Substitutions in a minibinder against cyanophage Pam3 gp18

The target is the cyanophage baseplate Pam3 plug gp18 domain-containing protein.

Target sequence: MAVKEILLEQIPDKTYRLTLSGRDYDFRVKYLQRLTNVAKGKPVKADEFSLSIALAGEEPEIYSSLKTNRDILQSHRYKSSCPEGMLMLRDVTADNELAKGNSENYSPERNSYEEIGERFKLIYVTP

Starting binder sequence: QDFYDNPEKFAELFLEELEEMKKQGSSKSEIKLVISMIGYVMENLSKEQKKDIAQKVEKILESQ

Modelled complex:
Amino acid sequence: MAVKEILLEQIPDKTYRLTLSGRDYDFRVKYLQRLTNVAKGKPVKADEFSLSIALAGEEPEIYSSLKTNRDILQSHRYKSSCPEGMLMLRDVTADNELAKGNSENYSPERNSYEEIGERFKLIYVTP
Amino acid sequence: QDFYDNPEKFAELFLEELEEMKKQGSSKSEIKLVISMIGYVMENLSKEQKKDIAQKVEKILESQ
Repeated sequence: MAVKEILLEQIPDKTYRLTLSGRDYDFRVKYLQRLTNVAKGKPVKADEFSLSIALAGEEPEIYSSLKTNRDILQSHRYKSSCPEGMLMLRDVTADNELAKGNSENYSPERNSYEEIGERFKLIYVTP
Repeated sequence: QDFYDNPEKFAELFLEELEEMKKQGSSKSEIKLVISMIGYVMENLSKEQKKDIAQKVEKILESQ
């Protein structure tokens, strides 16, 4: 089993060339801000990133939002280009709660441009 | 092979990975990734299982 971080940067639209399980991929990560928050003068939790995954040089078959605590690849495993393994965005500040035997005090599904790649880390897990 | 179908199996696999990383002297940042995945898997376990796994994690981290 291997666990590794895909290093995300605070860049509004970036494509990362990655080798996953012996195949080369383009991960395109785009920052999305929903205008309804601005219109009301109060932010709602609408900051998010979109992710597309393609074999290098090909059109993407996989599109998802980057949400915490979900295996992004789960619903796409039937697709031939899907990377083998699991892909998850985690709020790593939960480390203190894990040491206490309680993982329930993190901020599930929270994601923000300012904390991407630092507090919220993209983790790839292979068997 | 699915987290959702067998979280206890994956908790054991991540604990084994954590032990190996400590033996190899892996960086604290790499170890934190595995601890985060253990935390995710624990959400699908009973309260008693969570306590058992948290104690094992603490013991592994204190070893040396």

Every structure and effect described here is a computed prediction, and none has been measured.

The first mutant changes the binder's tyrosine 4 to phenylalanine, leucine 13 to glutamate and valine 34 to alanine. The original residues touch target Gln74, Met1 and Val3, respectively. Against the starting design, our initial baseline, the predicted effect is negative. No reliable binding arrangement emerges, perhaps because a hydroxyl and some hydrophobic surface disappear together.

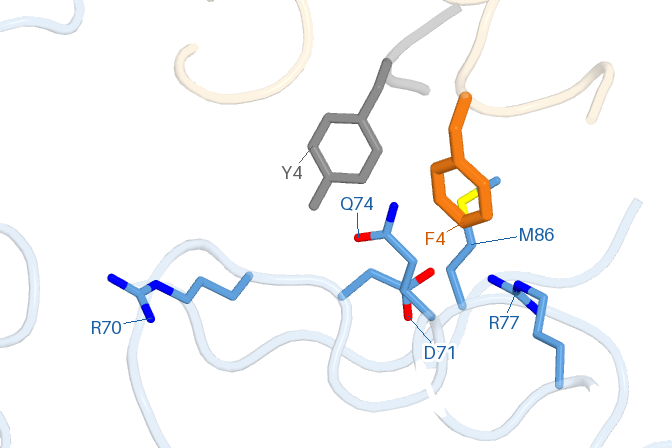
Tyrosine 4 to phenylalanine, overlaid on the earlier pose near target Gln74 and Met86, with the old side chain gray, the new one orange and target residues blue. Throughout, dashed lines are the polar contacts of just the one model drawn; the text counts only contacts that most of the models share.

Next come phenylalanine 14 to aspartate, isoleucine 38 to methionine and glutamate 43 to tyrosine. Binder Phe14 rests against target Met1, Val3 and Val125, Ile38 has no consistent partner, and Glu43 meets target Tyr106. The predicted effect is strongly negative, and the binder cannot be placed with confidence. A charge facing that hydrophobic patch is a plausible cause, though it is not tested alone.

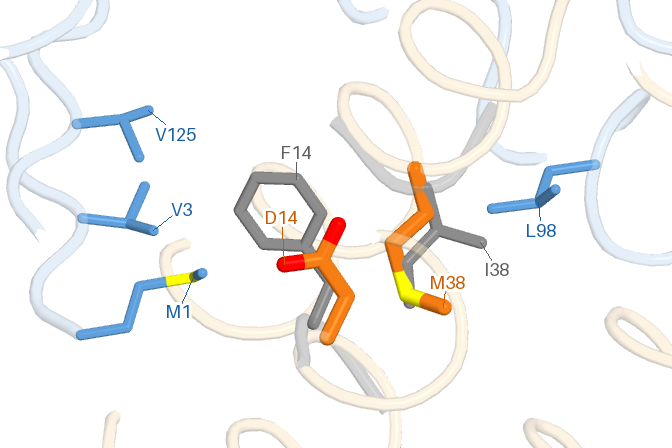
Phenylalanine 14 to aspartate and isoleucine 38 to methionine, overlaid on the earlier pose near target Met1, Val3, Leu98 and Val125.

Methionine 37 to isoleucine alters a second-helix residue lying against target Ile123 and Val125. This has a negative predicted effect. The binder shifts, Ile37 meets target Met1 and Val125, and binder Phe14 loses target Val3 and Val125. A branched side chain probably cannot reach across the strand as methionine does.

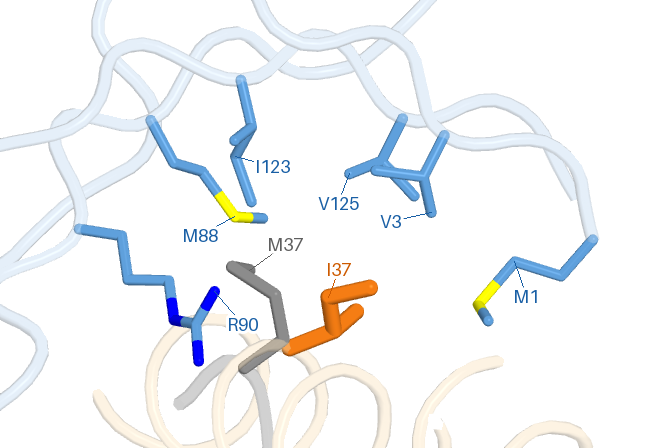
Methionine 37 to isoleucine, with target Met1, Ile123 and Val125.

Tyrosine 40 to glutamine replaces a ring that contacts target Asn69, Met88 and Arg90. The predicted effect is strongly negative. The complex becomes uncertain, suggesting that a flexible amide cannot replace a broad aromatic face against the methionine and arginine side chains.

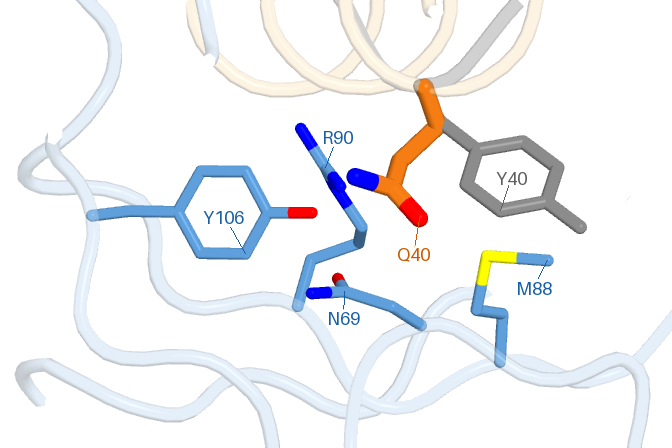
Tyrosine 40 to glutamine, overlaid on the earlier pose near target Asn69, Met88 and Arg90.

Serine 36 to arginine changes a residue that hydrogen-bonds to target Arg90 through both backbone and side chain. The result is a large negative predicted effect, with no dependable placement. A bulky cation would likely crowd this spot and repel the target's arginine.

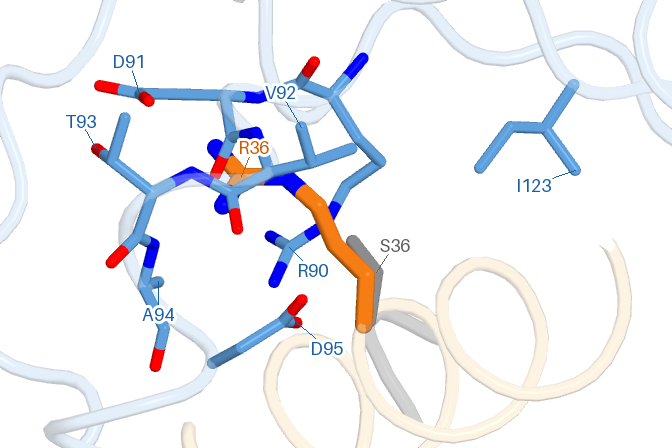
Serine 36 to arginine, overlaid on the earlier pose near target Arg90, Val92 and Asp95.

Glutamate 43 to tryptophan swaps the residue beside target Tyr106. The predicted effect is neutral, so the baseline stays. The indole reaches target Leu98 and Ser103 as well as Tyr106, but extra contact here apparently adds little.

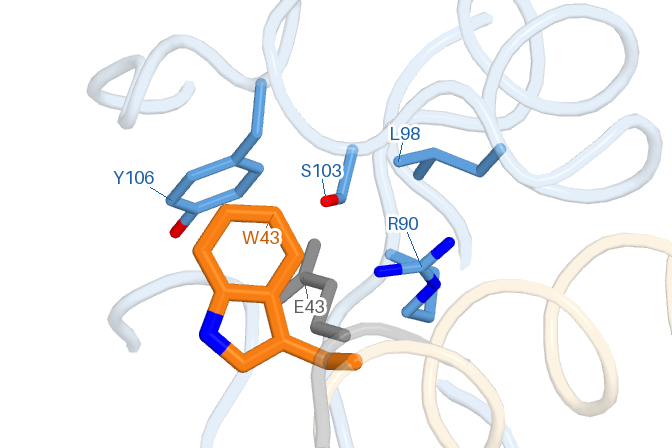
Glutamate 43 to tryptophan, with target Leu98, Ser103 and Tyr106.

Another mutant combines phenylalanine 3 to methionine, leucine 33 to glutamine and tyrosine 40 to glutamate. Binder Phe3 touches target Met86, Leu33 lies against target Lys4, Glu5, Lys121 and Ile123, and Tyr40 covers target Asn69, Met88 and Arg90. The predicted effect is strongly negative. No convincing complex forms, which fits the earlier loss of the Tyr40 ring, although the other substitutions may contribute.

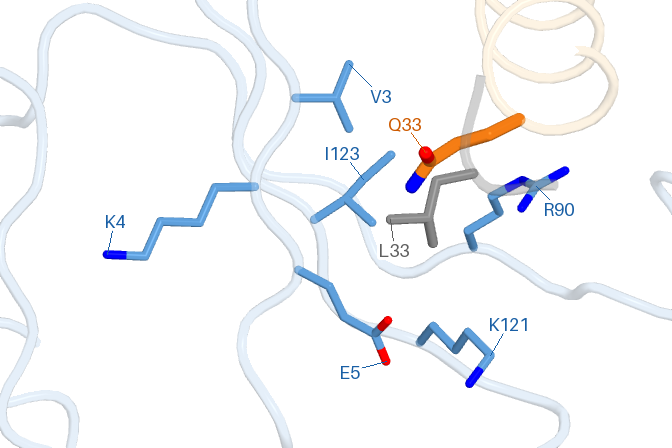
Leucine 33 to glutamine, with target Lys4, Glu5, Lys121 and Ile123.

Asparagine 44 to lysine changes a second-helix position with no lasting target contact. The predicted effect is positive, and this mutant becomes the baseline. Lys44 has no regular partner either, so contacts do not explain the gain. Lysine's greater preference for helices is one possibility.

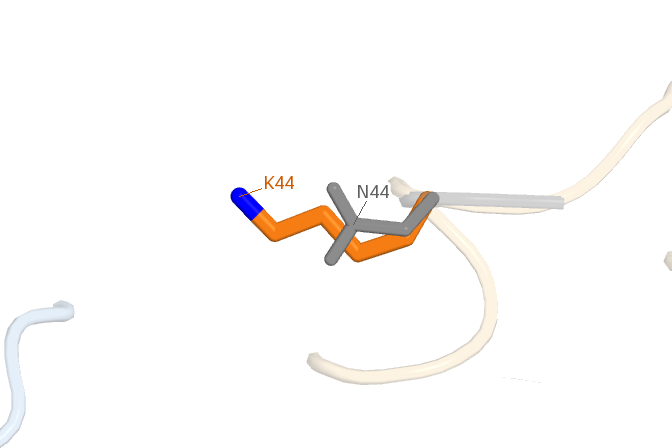
Asparagine 44 to lysine, with no target residue near enough to draw.

On that background come phenylalanine 3 to tyrosine, leucine 13 to methionine and phenylalanine 14 to leucine. Previously, loop residue Phe3 touches target Met86, while first-helix Leu13 and Phe14 share target Met1, with Phe14 also reaching target Val3 and Val125. Together they have a strongly positive predicted effect, and all three enter the baseline. Tyr3 has no settled contact here, and Met13 and Leu14 both meet target Met1. Binder Phe10 gains target Met86 and Val125, while Tyr4 trades target Gln74 for Gly85. A smaller residue 14 may let this end of the binder seat better, but no single substitution can take the credit.

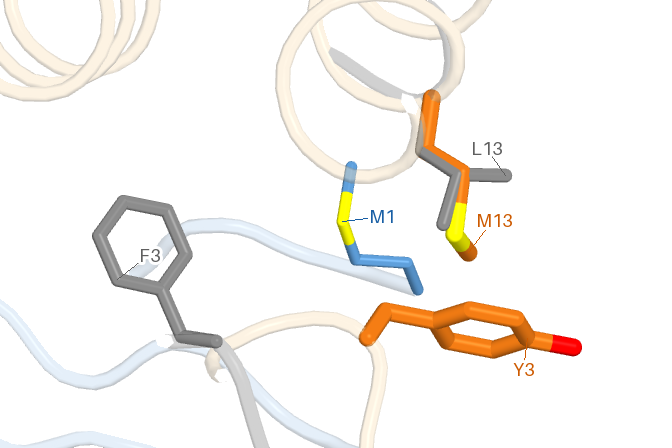
Phenylalanine 3 to tyrosine and leucine 13 to methionine near target Met1, with the old binder overlaid on the new pose.

Aspartate 2 to tyrosine, serine 36 to histidine and glutamate 43 to tyrosine are tried together. In this baseline Asp2 has no stable partner, Ser36 hydrogen-bonds to target Arg90 and Asp95, and Glu43 touches target Asn105. The predicted effect is about nil, and none is kept. Tyr2 reaches target Arg77 and Pro127, while Tyr43 makes no consistent contact. His36 keeps the backbone bond to target Arg90 and leans on target Val92 and Ile123. New packing may offset the lost side-chain hydrogen bonds.

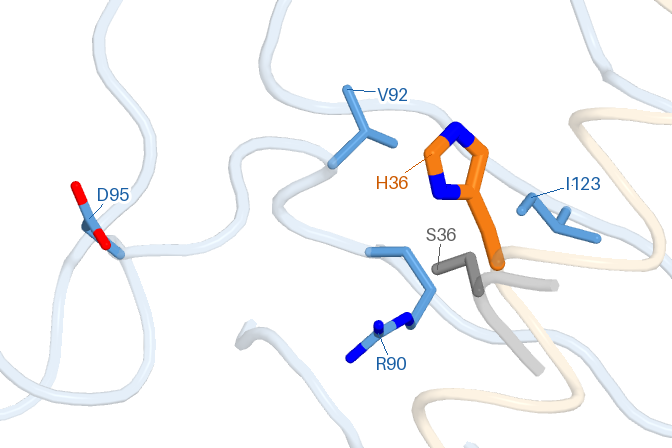
Serine 36 to histidine, with target Arg90, Val92, Asp95 and Ile123.

Leucine 14 to methionine revisits a residue whose partner is target Met1. Its predicted effect is strongly negative. Met14 keeps that contact and adds target Val3, and binder Lys32 gains target Val92, so the contacts offer no clear explanation. Leucine's compact, less flexible shape may simply fit better.

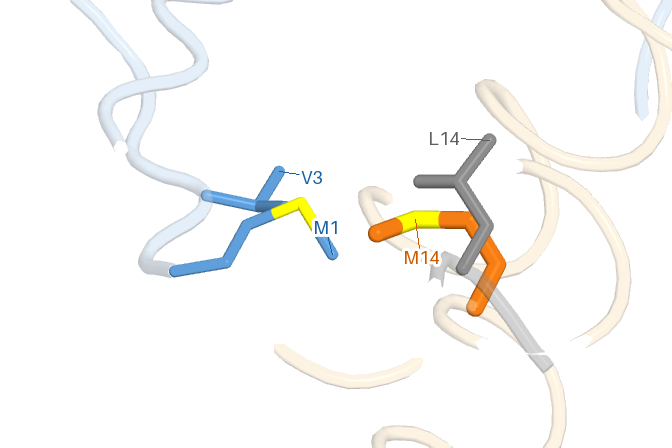
Leucine 14 to methionine, with target Met1 and Val3.

The next mutant carries tyrosine 4 to phenylalanine, methionine 13 to leucine and leucine 33 to methionine. Binder Tyr4 lies against target Arg77, Gly85 and Met86, Met13 against target Met1, and Leu33 against target Lys4, Glu5 and Ile123. A large negative predicted effect follows. Phe4 exchanges target Arg77 for Val125, Leu13 retains target Met1, and Met33 adds target Val3. Both mutants containing Phe4 fare worse, hinting that the hydroxyl matters, but neither isolates it.

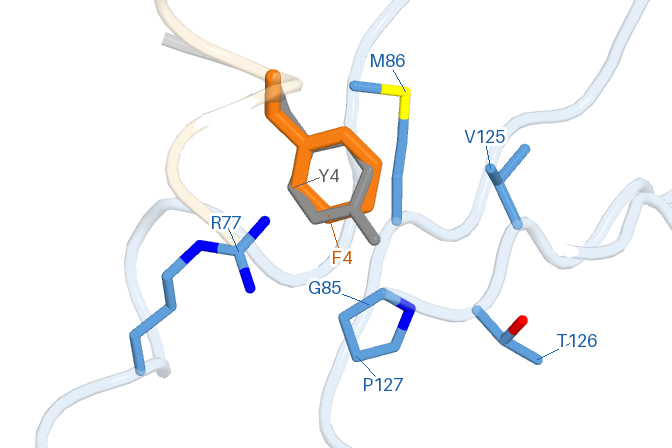
Tyrosine 4 to phenylalanine, with target Arg77, Gly85, Met86 and Val125.

Phenylalanine 10 to leucine comes with methionine 37 to glutamine and valine 57 to lysine. Binder Phe10 contacts target Met1, Met86 and Val125, Met37 contacts target Met88, Ile123 and Val125, and third-helix Val57 only grazes target Ala99. The predicted effect is strongly negative, leaving the binder's position unresolved. Shrinking one hydrophobic contact and making another polar probably undermines the packing around target Val125.

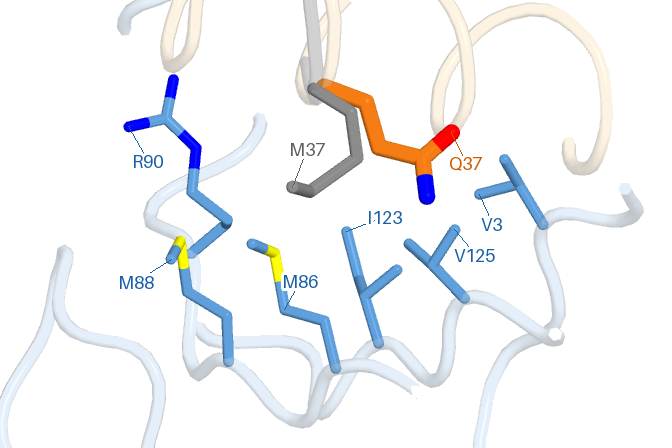
Methionine 37 to glutamine, overlaid on the earlier pose near target Met88, Ile123 and Val125.

Phenylalanine 10 to tyrosine is then combined with valine 34 to isoleucine and glutamate 58 to valine. Phe10 has the partners just described, Val34 touches target Val3, and Glu58 has no regular partner. Here the predicted effect is strongly negative. The binder moves, leaving Tyr10 only brushing target Met1 and Met86, and Ile34 scarcely reaching Met1, although Val58 meets target Lys100. Added bulk at positions 10 and 34 may spoil a close fit.

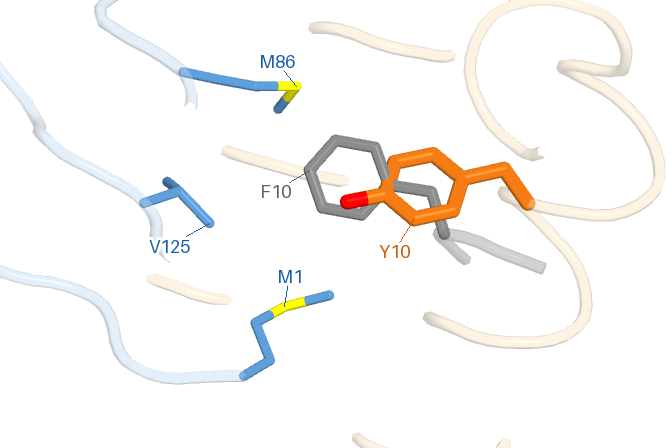
Phenylalanine 10 to tyrosine, with target Met1, Met86 and Val125.

Aspartate 2 to proline, serine 26 to alanine and lysine 32 to arginine come next. The first two are loop positions without persistent target contacts, and Lys32 lightly brushes target Val92 and Asn96. The predicted effect is positive, so all three join the baseline. Arg32 settles against target Val92, Pro2 and Ala26 remain without partners, and binder Ser36 loses its hydrogen bond to target Asp95. Either arginine's packing or stiffer loops could account for the gain.

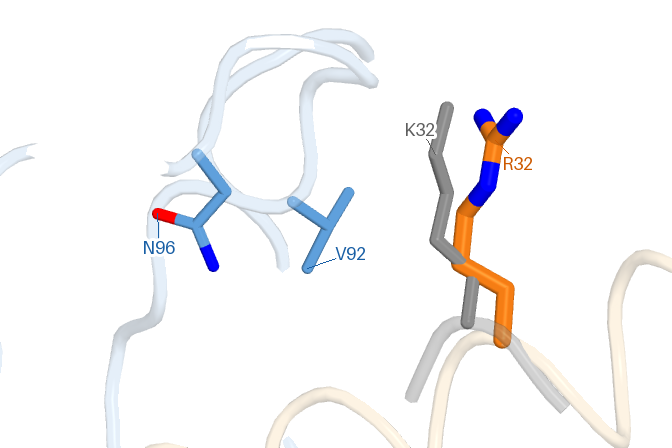
Lysine 32 to arginine, with target Val92 and Asn96.

Leucine 33 to arginine replaces the side chain lying on target Lys4, Glu5 and Ile123. The predicted effect is negative, and by a wide margin. Arg33 contacts target Val3 and hydrogen-bonds to its backbone, but the binder shifts, and its Tyr3 loses the contacts it makes in this baseline with target Met1, Thr126 and Pro127. Despite the charged residues nearby, this site seems to prefer nonpolar packing.

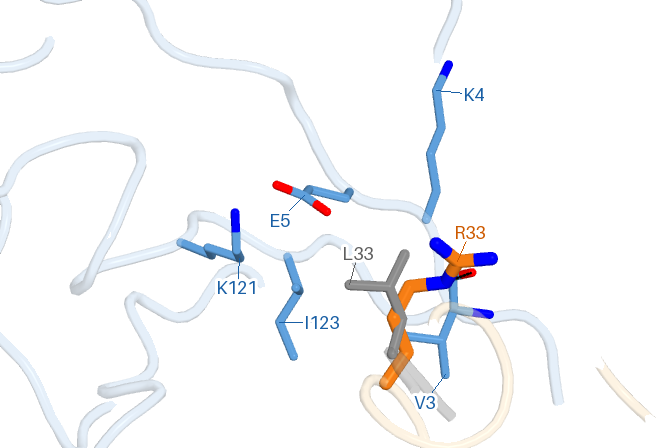
Leucine 33 to arginine, with target Val3, Lys4, Glu5 and Ile123.

Glycine 39 to alanine adds a methyl group where the second helix just skims target Arg90. The predicted effect is neutral, and glycine stays. Ala39 touches target Asp95, and binder Arg32 and Ile35 gain target Asn96, but Ser36 loses its hydrogen bonds to target Arg90. These changes may roughly cancel.

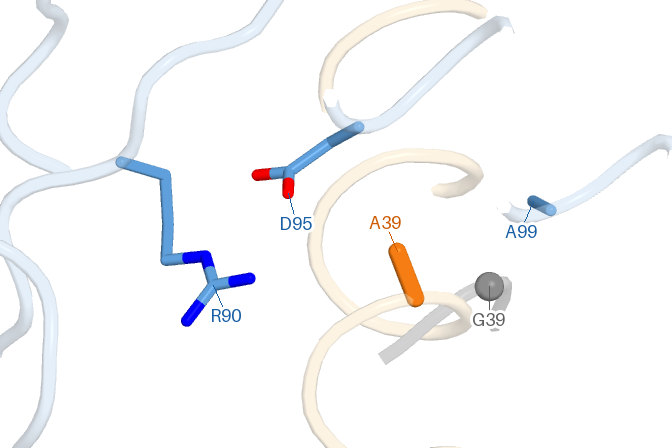
Glycine 39 to alanine, with target Arg90, Asp95 and Ala99.

The best design overall carries Pro2, Tyr3, Met13, Leu14, Ala26, Arg32 and Lys44. Their combined predicted effect relative to the start is strongly positive, and the interface is modelled with confidence.

Final binder sequence: QPYYDNPEKFAEMLLEELEEMKKQGASKSEIRLVISMIGYVMEKLSKEQKKDIAQKVEKILESQ

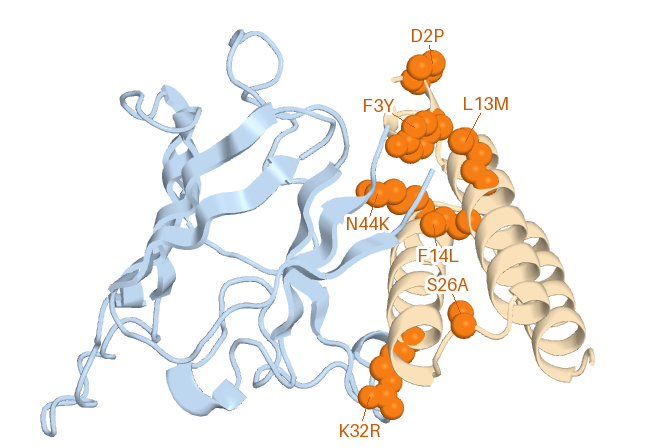
The whole final complex, with the target pale blue, the binder pale orange and side chains that differ from the start as orange spheres.

The predictions favor a binder that covers the target's Met1, Val3, Met86, Met88, Ile123 and Val125 with closely fitted hydrophobic side chains. Single substitutions give the clearest support to leucine at binder positions 14 and 33, methionine at 37, and tyrosine at 40 against target Met88 and Arg90. Combined substitutions suggest keeping Tyr3, Tyr4, Phe10, Met13, Arg32 and Val34. Binder Ser36 suits target Arg90, although its hydrogen bonds appear exchangeable for other contacts. Lys44 is favored without a direct partner, while positions 39 and 43 tolerate some change.

The predictions disfavor polar or charged replacements on the binder's hydrophobic face, and arginine at position 33 or 36. Even conservative swaps at 14 and 37 carry a predicted cost, so side-chain shape appears to matter as well as hydrophobicity.